User: An isoleucine sits right beside an arginine at this site on a rhodanese domain-containing protein from Cucujiformia. How does a 63-residue helical minibinder meet that surface?

Target: MFSGKLLFSVFNTALKSYSSKVVNIGNSKTFVYNVINSKYFSTEVNVVTFEDIKKIKPEENVVLIDVREPLELKETGVIPGSINIPLGEVEVAFTQTTDQVFLKKYGKPKPAPSDPIIFSCKAGIRSAKAQTIVQNMGYLNVKNYLGGWIDWDTNKK

Starting binder: DMYKVYFKIYRQIERDKNDKEKLRRHLAELERVYAENREETEKDPELLAYYEMIKARAKQFLQ

Backbone model:
Amino acid sequence: MFSGKLLFSVFNTALKSYSSKVVNIGNSKTFVYNVINSKYFSTEVNVVTFEDIKKIKPEENVVLIDVREPLELKETGVIPGSINIPLGEVEVAFTQTTDQVFLKKYGKPKPAPSDPIIFSCKAGIRSAKAQTIVQNMGYLNVKNYLGGWIDWDTNKK
Amino acid sequence: DMYKVYFKIYRQIERDKNDKEKLRRHLAELERVYAENREETEKDPELLAYYEMIKARAKQFLQ
Repeated sequence: MFSGKLLFSVFNTALKSYSSKVVNIGNSKTFVYNVINSKYFSTEVNVVTFEDIKKIKPEENVVLIDVREPLELKETGVIPGSINIPLGEVEVAFTQTTDQVFLKKYGKPKPAPSDPIIFSCKAGIRSAKAQTIVQNMGYLNVKNYLGGWIDWDTNKK
Repeated sequence: DMYKVYFKIYRQIERDKNDKEKLRRHLAELERVYAENREETEKDPELLAYYEMIKARAKQFLQ
């Protein structure tokens, strides 16, 4: 039970992320409306394609982060070069985790706020949430692989 | 797998994003598929969000 006008006027982007956490316990329609009303779908500049992912070279300073649960990765495989930070860990990983712990836990250096980050998941929905969480922390170059694992698996050879 | 069914329509919408006549047909197909599979879609919150994202992108391209 939300008054949409009051919530959106004060807590725009940050509350959308926080509300999505709360809604995961309750109402699936509210979760969907929060995703739809976000900027996840509003600009092509925030989205990458299969071709963009395919072209990432190992030496490039871009971090591709798969926010699926580890069991999902075990069942399907991974996008080459990606690291795994489950969606529920993203906020802590970027706010409270030291550079040394991040590297040890996830296998790549923690990105600086200007470093390019690409989030991925199964179908682009969880990764859009992760994108918003990290953008709200002041990260400047955060993109979403909207097609996700489904797109990668369909197009890989 | 309903994710792959919706994914096929998603790709058609992205492919045809500059052709409003085709987009209207794809959006109609999306709605028909949703109507035929409503219970399966609505019981999985991520799948429902996926359908709604695809619908929103098609409507954005039609503006």

Model: The binder's third helix covers that isoleucine, target I125, and its E46 forms a salt bridge with target R126. Its first helix lies along target L146, I150, D151 and T154. Plausible as they may seem, all structures and binding effects here are computed, not measured.

User: What happens with Y3R? Binder Y3 rests against target K122, A123 and I150.

Model: The modelled interface deteriorates sharply, and the mutant has no reliable placement. Arginine probably replaces the ring poorly on this largely nonpolar patch, while bringing positive charge near K122.

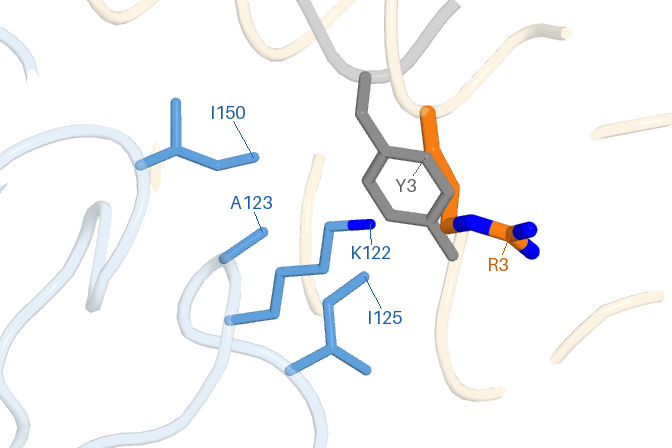
Y3R near target K122, A123, I125 and I150, with the old side chain gray, the new one orange and target residues blue. In every panel, a dashed line is a polar contact in that particular model; a bond that most other predictions lack is treated as absent in the text.

User: Binder Y50 touches target A123. How does Y50W fare?

Model: It is predicted to impair binding. W50 keeps A123 and reaches target G147, as does binder F7, but binder M53 loses I125. The bigger ring may disturb its neighbours' fit.

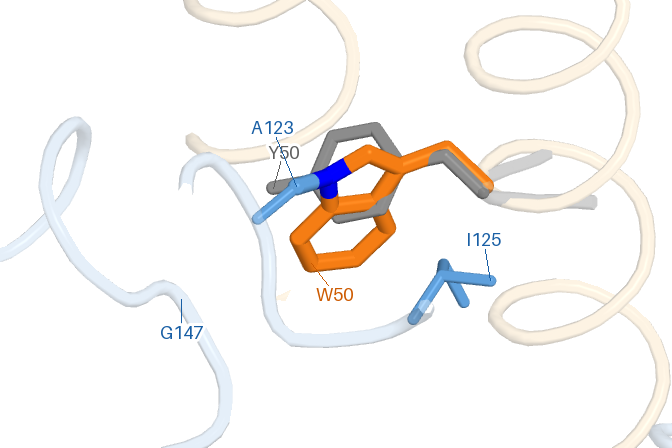
Y50W with target A123, I125 and G147.

User: And Y10F, where the binder's tyrosine lies against target L146?

Model: The modelled interface improves, making this the current lead. F10 keeps L146, and binder Q60 gains contact with target S42, including a backbone hydrogen bond. A ring without a hydroxyl plausibly suits the nonpolar leucine better.

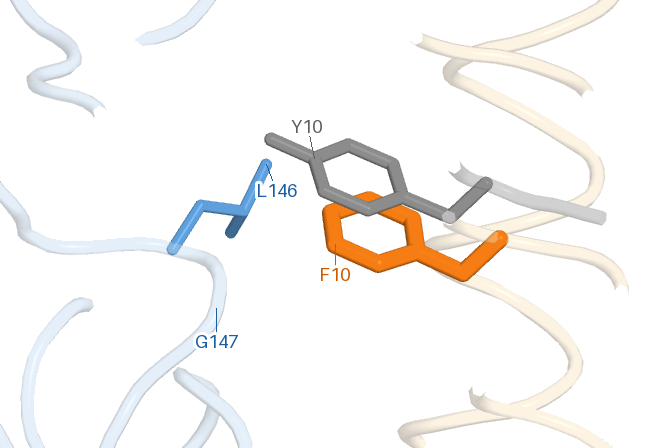
Y10F beside target L146 and G147.

User: Binder A49 sits against target I125. What does A49G do?

Model: Predicted binding is badly impaired. The binder shifts, and G49 only grazes target V32, I36 and I125. Binder R57 bonds to the S42 backbone while Q60 lets go. Losing the methyl probably loosens the packing, and glycine can also destabilize a helix.

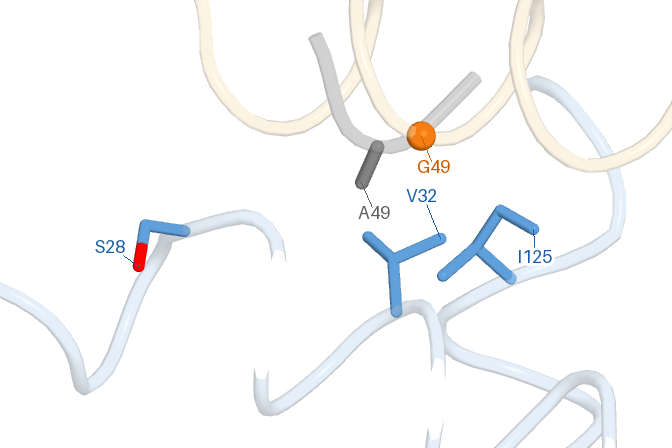
A49G with target S28, V32 and I125.

User: What about A56V, at a binder alanine touching target I36?

Model: The modelled interface is about as good as before, so alanine stays. V56 merely brushes I36, so the extra bulk seems to add nothing. Binder Q60 loses S42 and binder K17 loses a salt bridge to target E44, without evident cost.

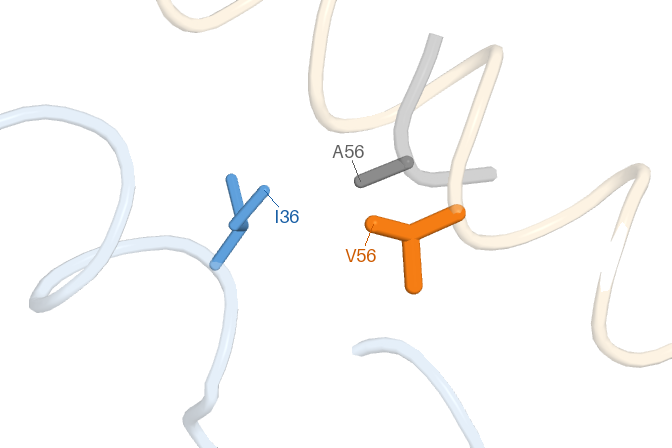
A56V next to target I36.

User: E46W replaces the binder glutamate that lies against target R126 and pairs with its charge. What follows?

Model: A large deterioration of the modelled interface, with no dependable binding position. Tryptophan cannot form the salt bridge and may also be too bulky; this mutant cannot separate those causes.

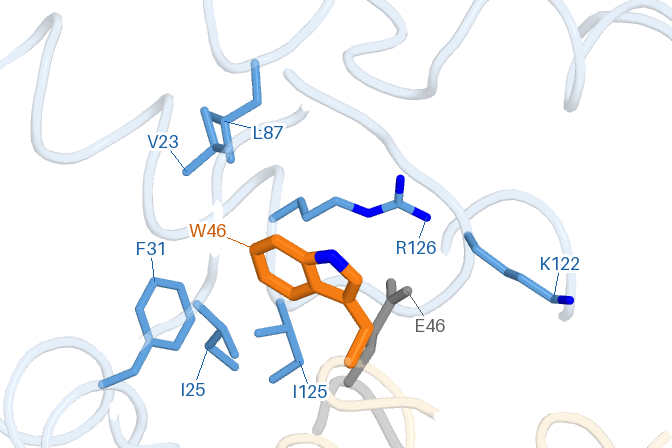
E46W among target residues including F31, K122, I125 and R126.

User: In the current lead, binder Q60 touches target S42 and hydrogen-bonds to its backbone. How does Q60R compare?

Model: The mutation is predicted to improve binding, and it joins Y10F in the current lead. R60 holds no consistent target contact in this model, so the contacts leave the gain unexplained.

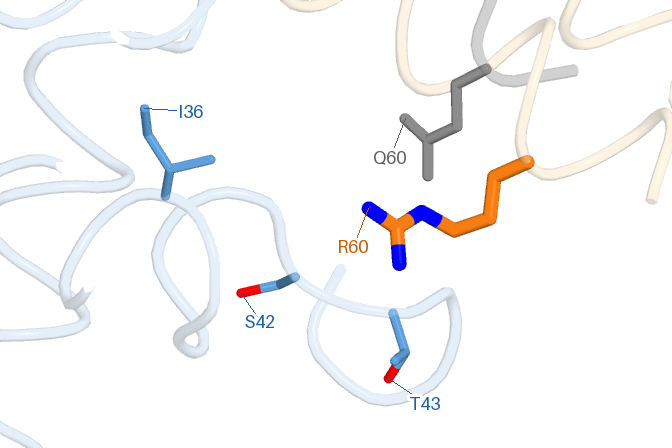
Q60R near target I36, S42 and T43.

User: Binder K17, in a loop, forms a salt bridge with target E44. What comes of K17Y?

Model: The modelled interface deteriorates. The binder moves, and Y17 finds no lasting partner. Losing a positive charge near E44 is a likely contributor.

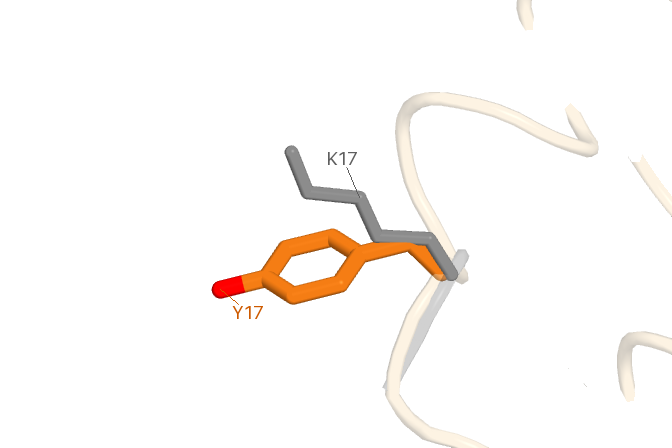
K17Y, with the old binder laid onto the new pose and no target residue close enough to draw.

User: Binder F7 lies across target I150, D151 and T154. What is the effect of F7R?

Model: It is predicted to impair binding severely. R7 still touches I150 and T154, forms a salt bridge with D151 and hydrogen-bonds to target N155. However, the binder shifts, with its R60 bonding to the S42 backbone and its M53 losing I125. The new polar contacts apparently cannot make up for the flat ring.

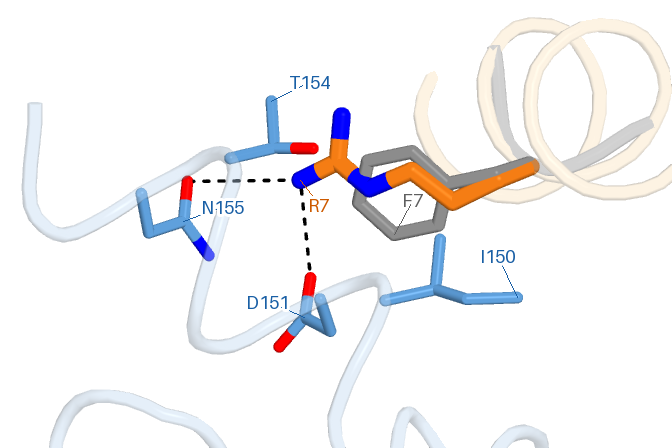
F7R with target I150, D151, T154 and N155, the old binder laid onto the new pose.

User: What does F10I do to the binder ring resting on target L146?

Model: Here the modelled interface deteriorates greatly. I10 has no steady hold on the target, and the binder repositions, bringing its Y50 against I125. Tyrosine and phenylalanine both reach L146, whereas the shorter, branched isoleucine probably cannot.

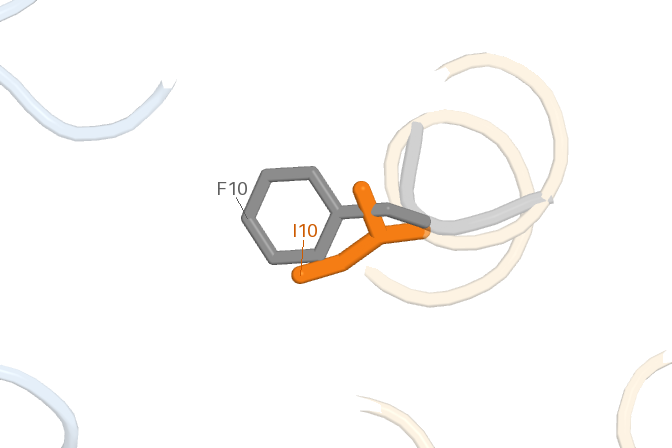
F10I, with the old binder laid onto the new pose and no target residue within drawing range.

User: Back at the binder alanine against target I125, how does A49Y do?

Model: Predicted binding is heavily impaired, and no convincing complex emerges. The ring probably has no room. Taken with A49G, this suggests a space that fits about a methyl group.

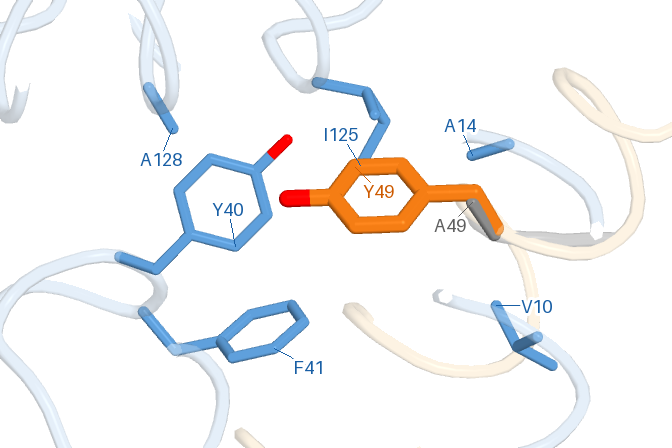
A49Y laid onto the earlier design's pose, near target residues including Y40, F41, I125 and A128.

User: And F7E, at the binder ring covering target I150, D151 and T154?

Model: The modelled interface deteriorates drastically, leaving the binder's position uncertain. Glutamate gives up the aromatic surface and would put a negative charge beside D151, both likely penalties.

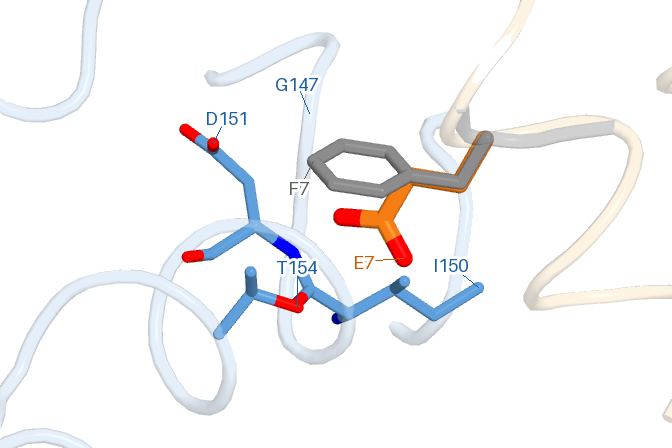
F7E laid onto the earlier design's pose, with target G147, I150, D151 and T154.

User: Binder R57 touches target L146 and now forms a salt bridge with E44. What happens with R57E?

Model: The charge reversal is predicted to impair binding greatly. In a shifted pose, E57 touches and hydrogen-bonds to target T43, while binder M53 loses both I125 and L146. Repulsion from E44 may pull the helix off its hydrophobic contacts.

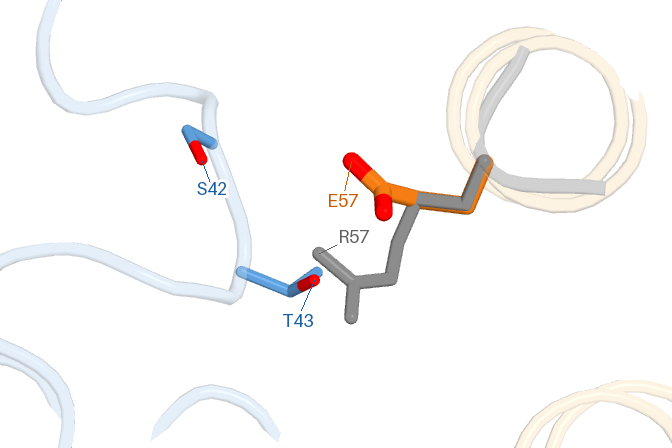
R57E near target S42 and T43, the old binder laid onto the new pose.

User: Binder M53 nestles among target F41, I125 and L146. What about M53L?

Model: The modelled interface deteriorates markedly. L53 touches the same residues, but the binder shifts, its Y3 losing A123 and its E52 gaining V32. Methionine's flexible, unbranched chain may fit here in a way leucine cannot, though the contacts alone do not show it.

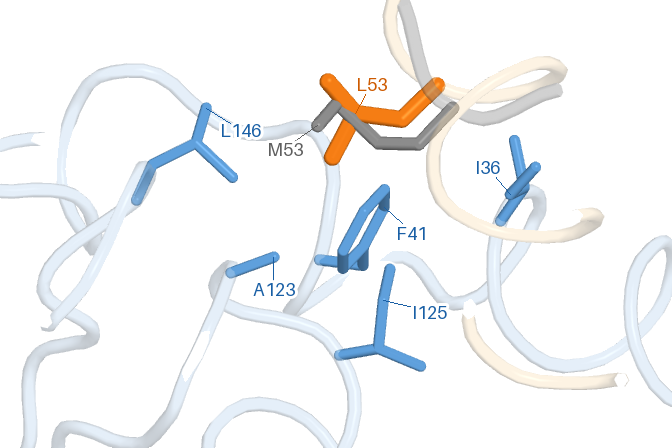
M53L with target I36, F41, A123, I125 and L146.

User: How does F7L compare with phenylalanine against target I150, D151 and T154?

Model: It is predicted to impair binding substantially. L7 keeps I150 and D151 but misses T154. As the binder moves, its K17 comes to lie against E44 and its R57 loses that salt bridge. Hydrophobicity alone seems insufficient without the ring's length and shape.

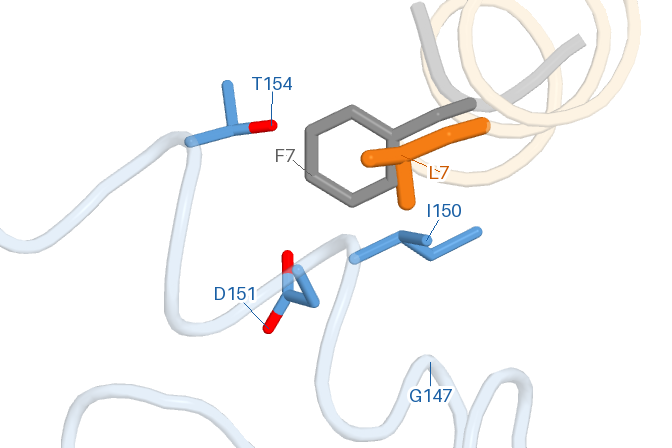
F7L with target G147, I150, D151 and T154.

User: What does K17R do at the binder lysine paired with target E44?

Model: Predicted binding is essentially unchanged, and lysine is retained. R17 keeps the salt bridge and lies against E44, while a shift brings binder A49 to target F31 and binder E52 to V32. Either positive side chain appears to serve.

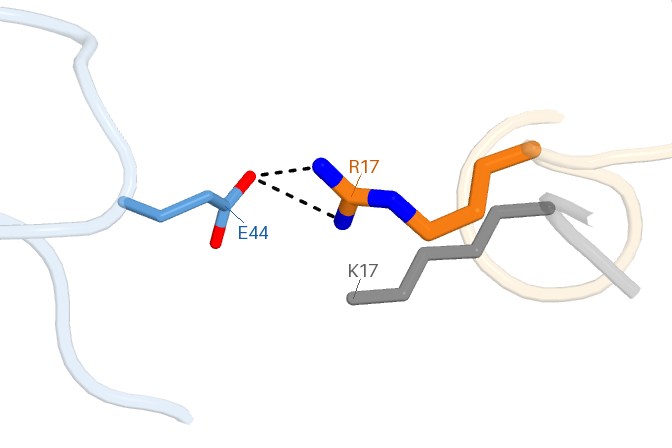
K17R beside target E44.

User: And F7Y, where the binder's phenylalanine meets target I150, D151 and T154?

Model: The modelled interface improves greatly, and this mutant becomes the current lead. With some movement of the binder, Y7 keeps those contacts and hydrogen-bonds to D151 and N155. Tyrosine likely succeeds by adding polar bonds while preserving the ring that arginine, glutamate and leucine all lack.

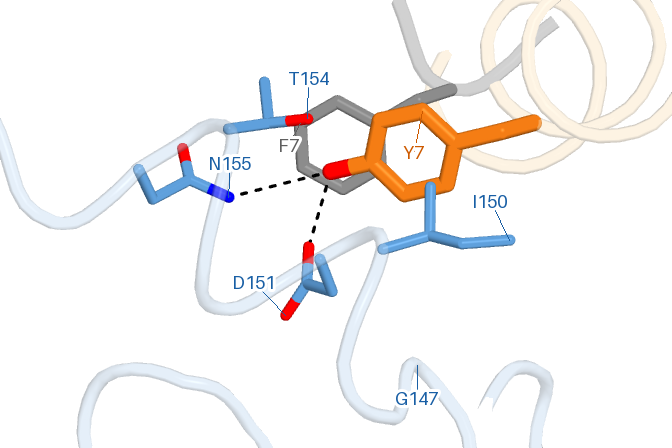
F7Y with target G147, I150, D151, T154 and N155.

User: Binder E52 leans on target I36. What results from E52Q?

Model: The modelled interface holds level, so glutamate remains. The pose changes, but Q52 still touches I36. The contact probably relies on the side chain's carbon stretch more than its charge.

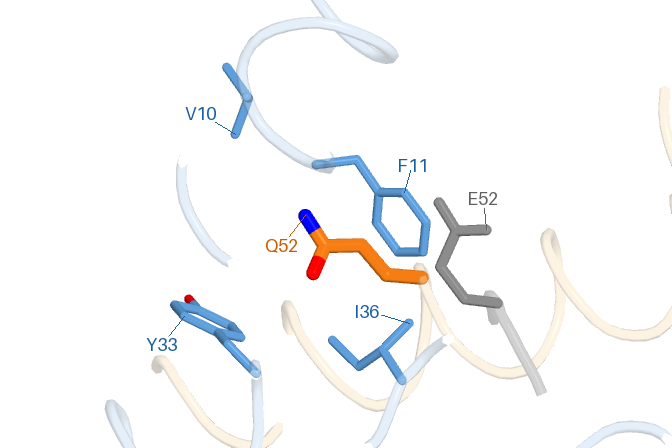
E52Q near target V10, F11, Y33 and I36.

User: Binder E42, in the second helix, has no regular contact with the target. What about E42S?

Model: It makes no appreciable difference to predicted binding and is not carried forward. The serine also stays unengaged, consistent with a position outside the interface.

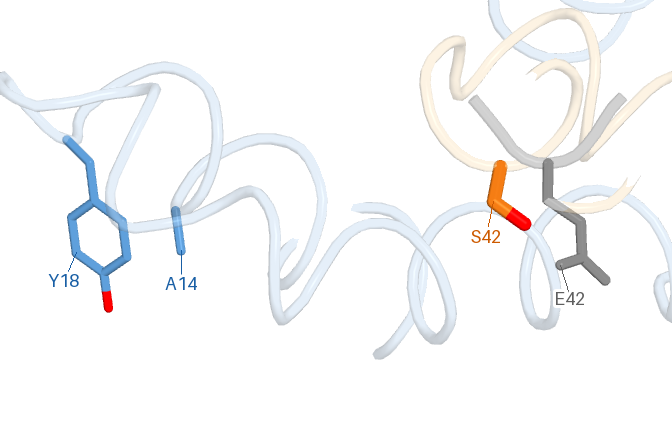
E42S with target A14 and Y18.

User: Which design comes out best overall?

Model: The one carrying F7Y/Y10F/Q60R. It is predicted to bind far better than the starting binder, and its interface is modelled with confidence.

Final binder: DMYKVYYKIFRQIERDKNDKEKLRRHLAELERVYAENREETEKDPELLAYYEMIKARAKRFLQ

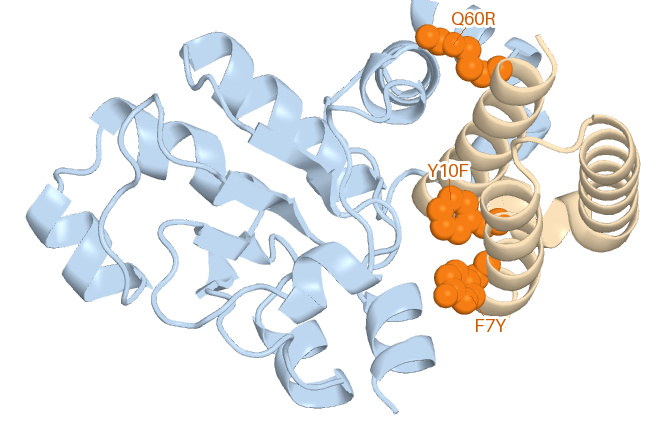
The whole final complex, with the target pale blue, the binder pale orange and the side chains that differ from the start as orange spheres.

User: So what does this target want from a binder?

Model: The predictions favor aromatic rings along the binder's first helix: Y3 against target K122, A123 and I150, F10 against L146, and Y7 across I150, D151 and T154, with hydrogen bonds to D151 and N155.

On the third helix, they favor a close fit, with A49 against target I125, Y50 against A123, and M53 among F41, I125 and L146. Complementary charges flank this core. Binder E46 pairs with target R126, and R57 pairs with E44 while touching F41 and L146 and bonding to the F41 backbone. A positive residue at binder position 17 is also preferred, although its salt bridge is absent from the final model. R60, which ends up against target S42, is favored for unclear reasons. Binder positions 42, 52 and 56 tolerate the mutations tried.

The changes to avoid, by these predictions, are replacing the first helix's rings with charged or aliphatic side chains, shrinking or greatly enlarging A49, putting tryptophan at 46 or 50, substituting leucine for M53, and placing negative charge near target E44 or D151.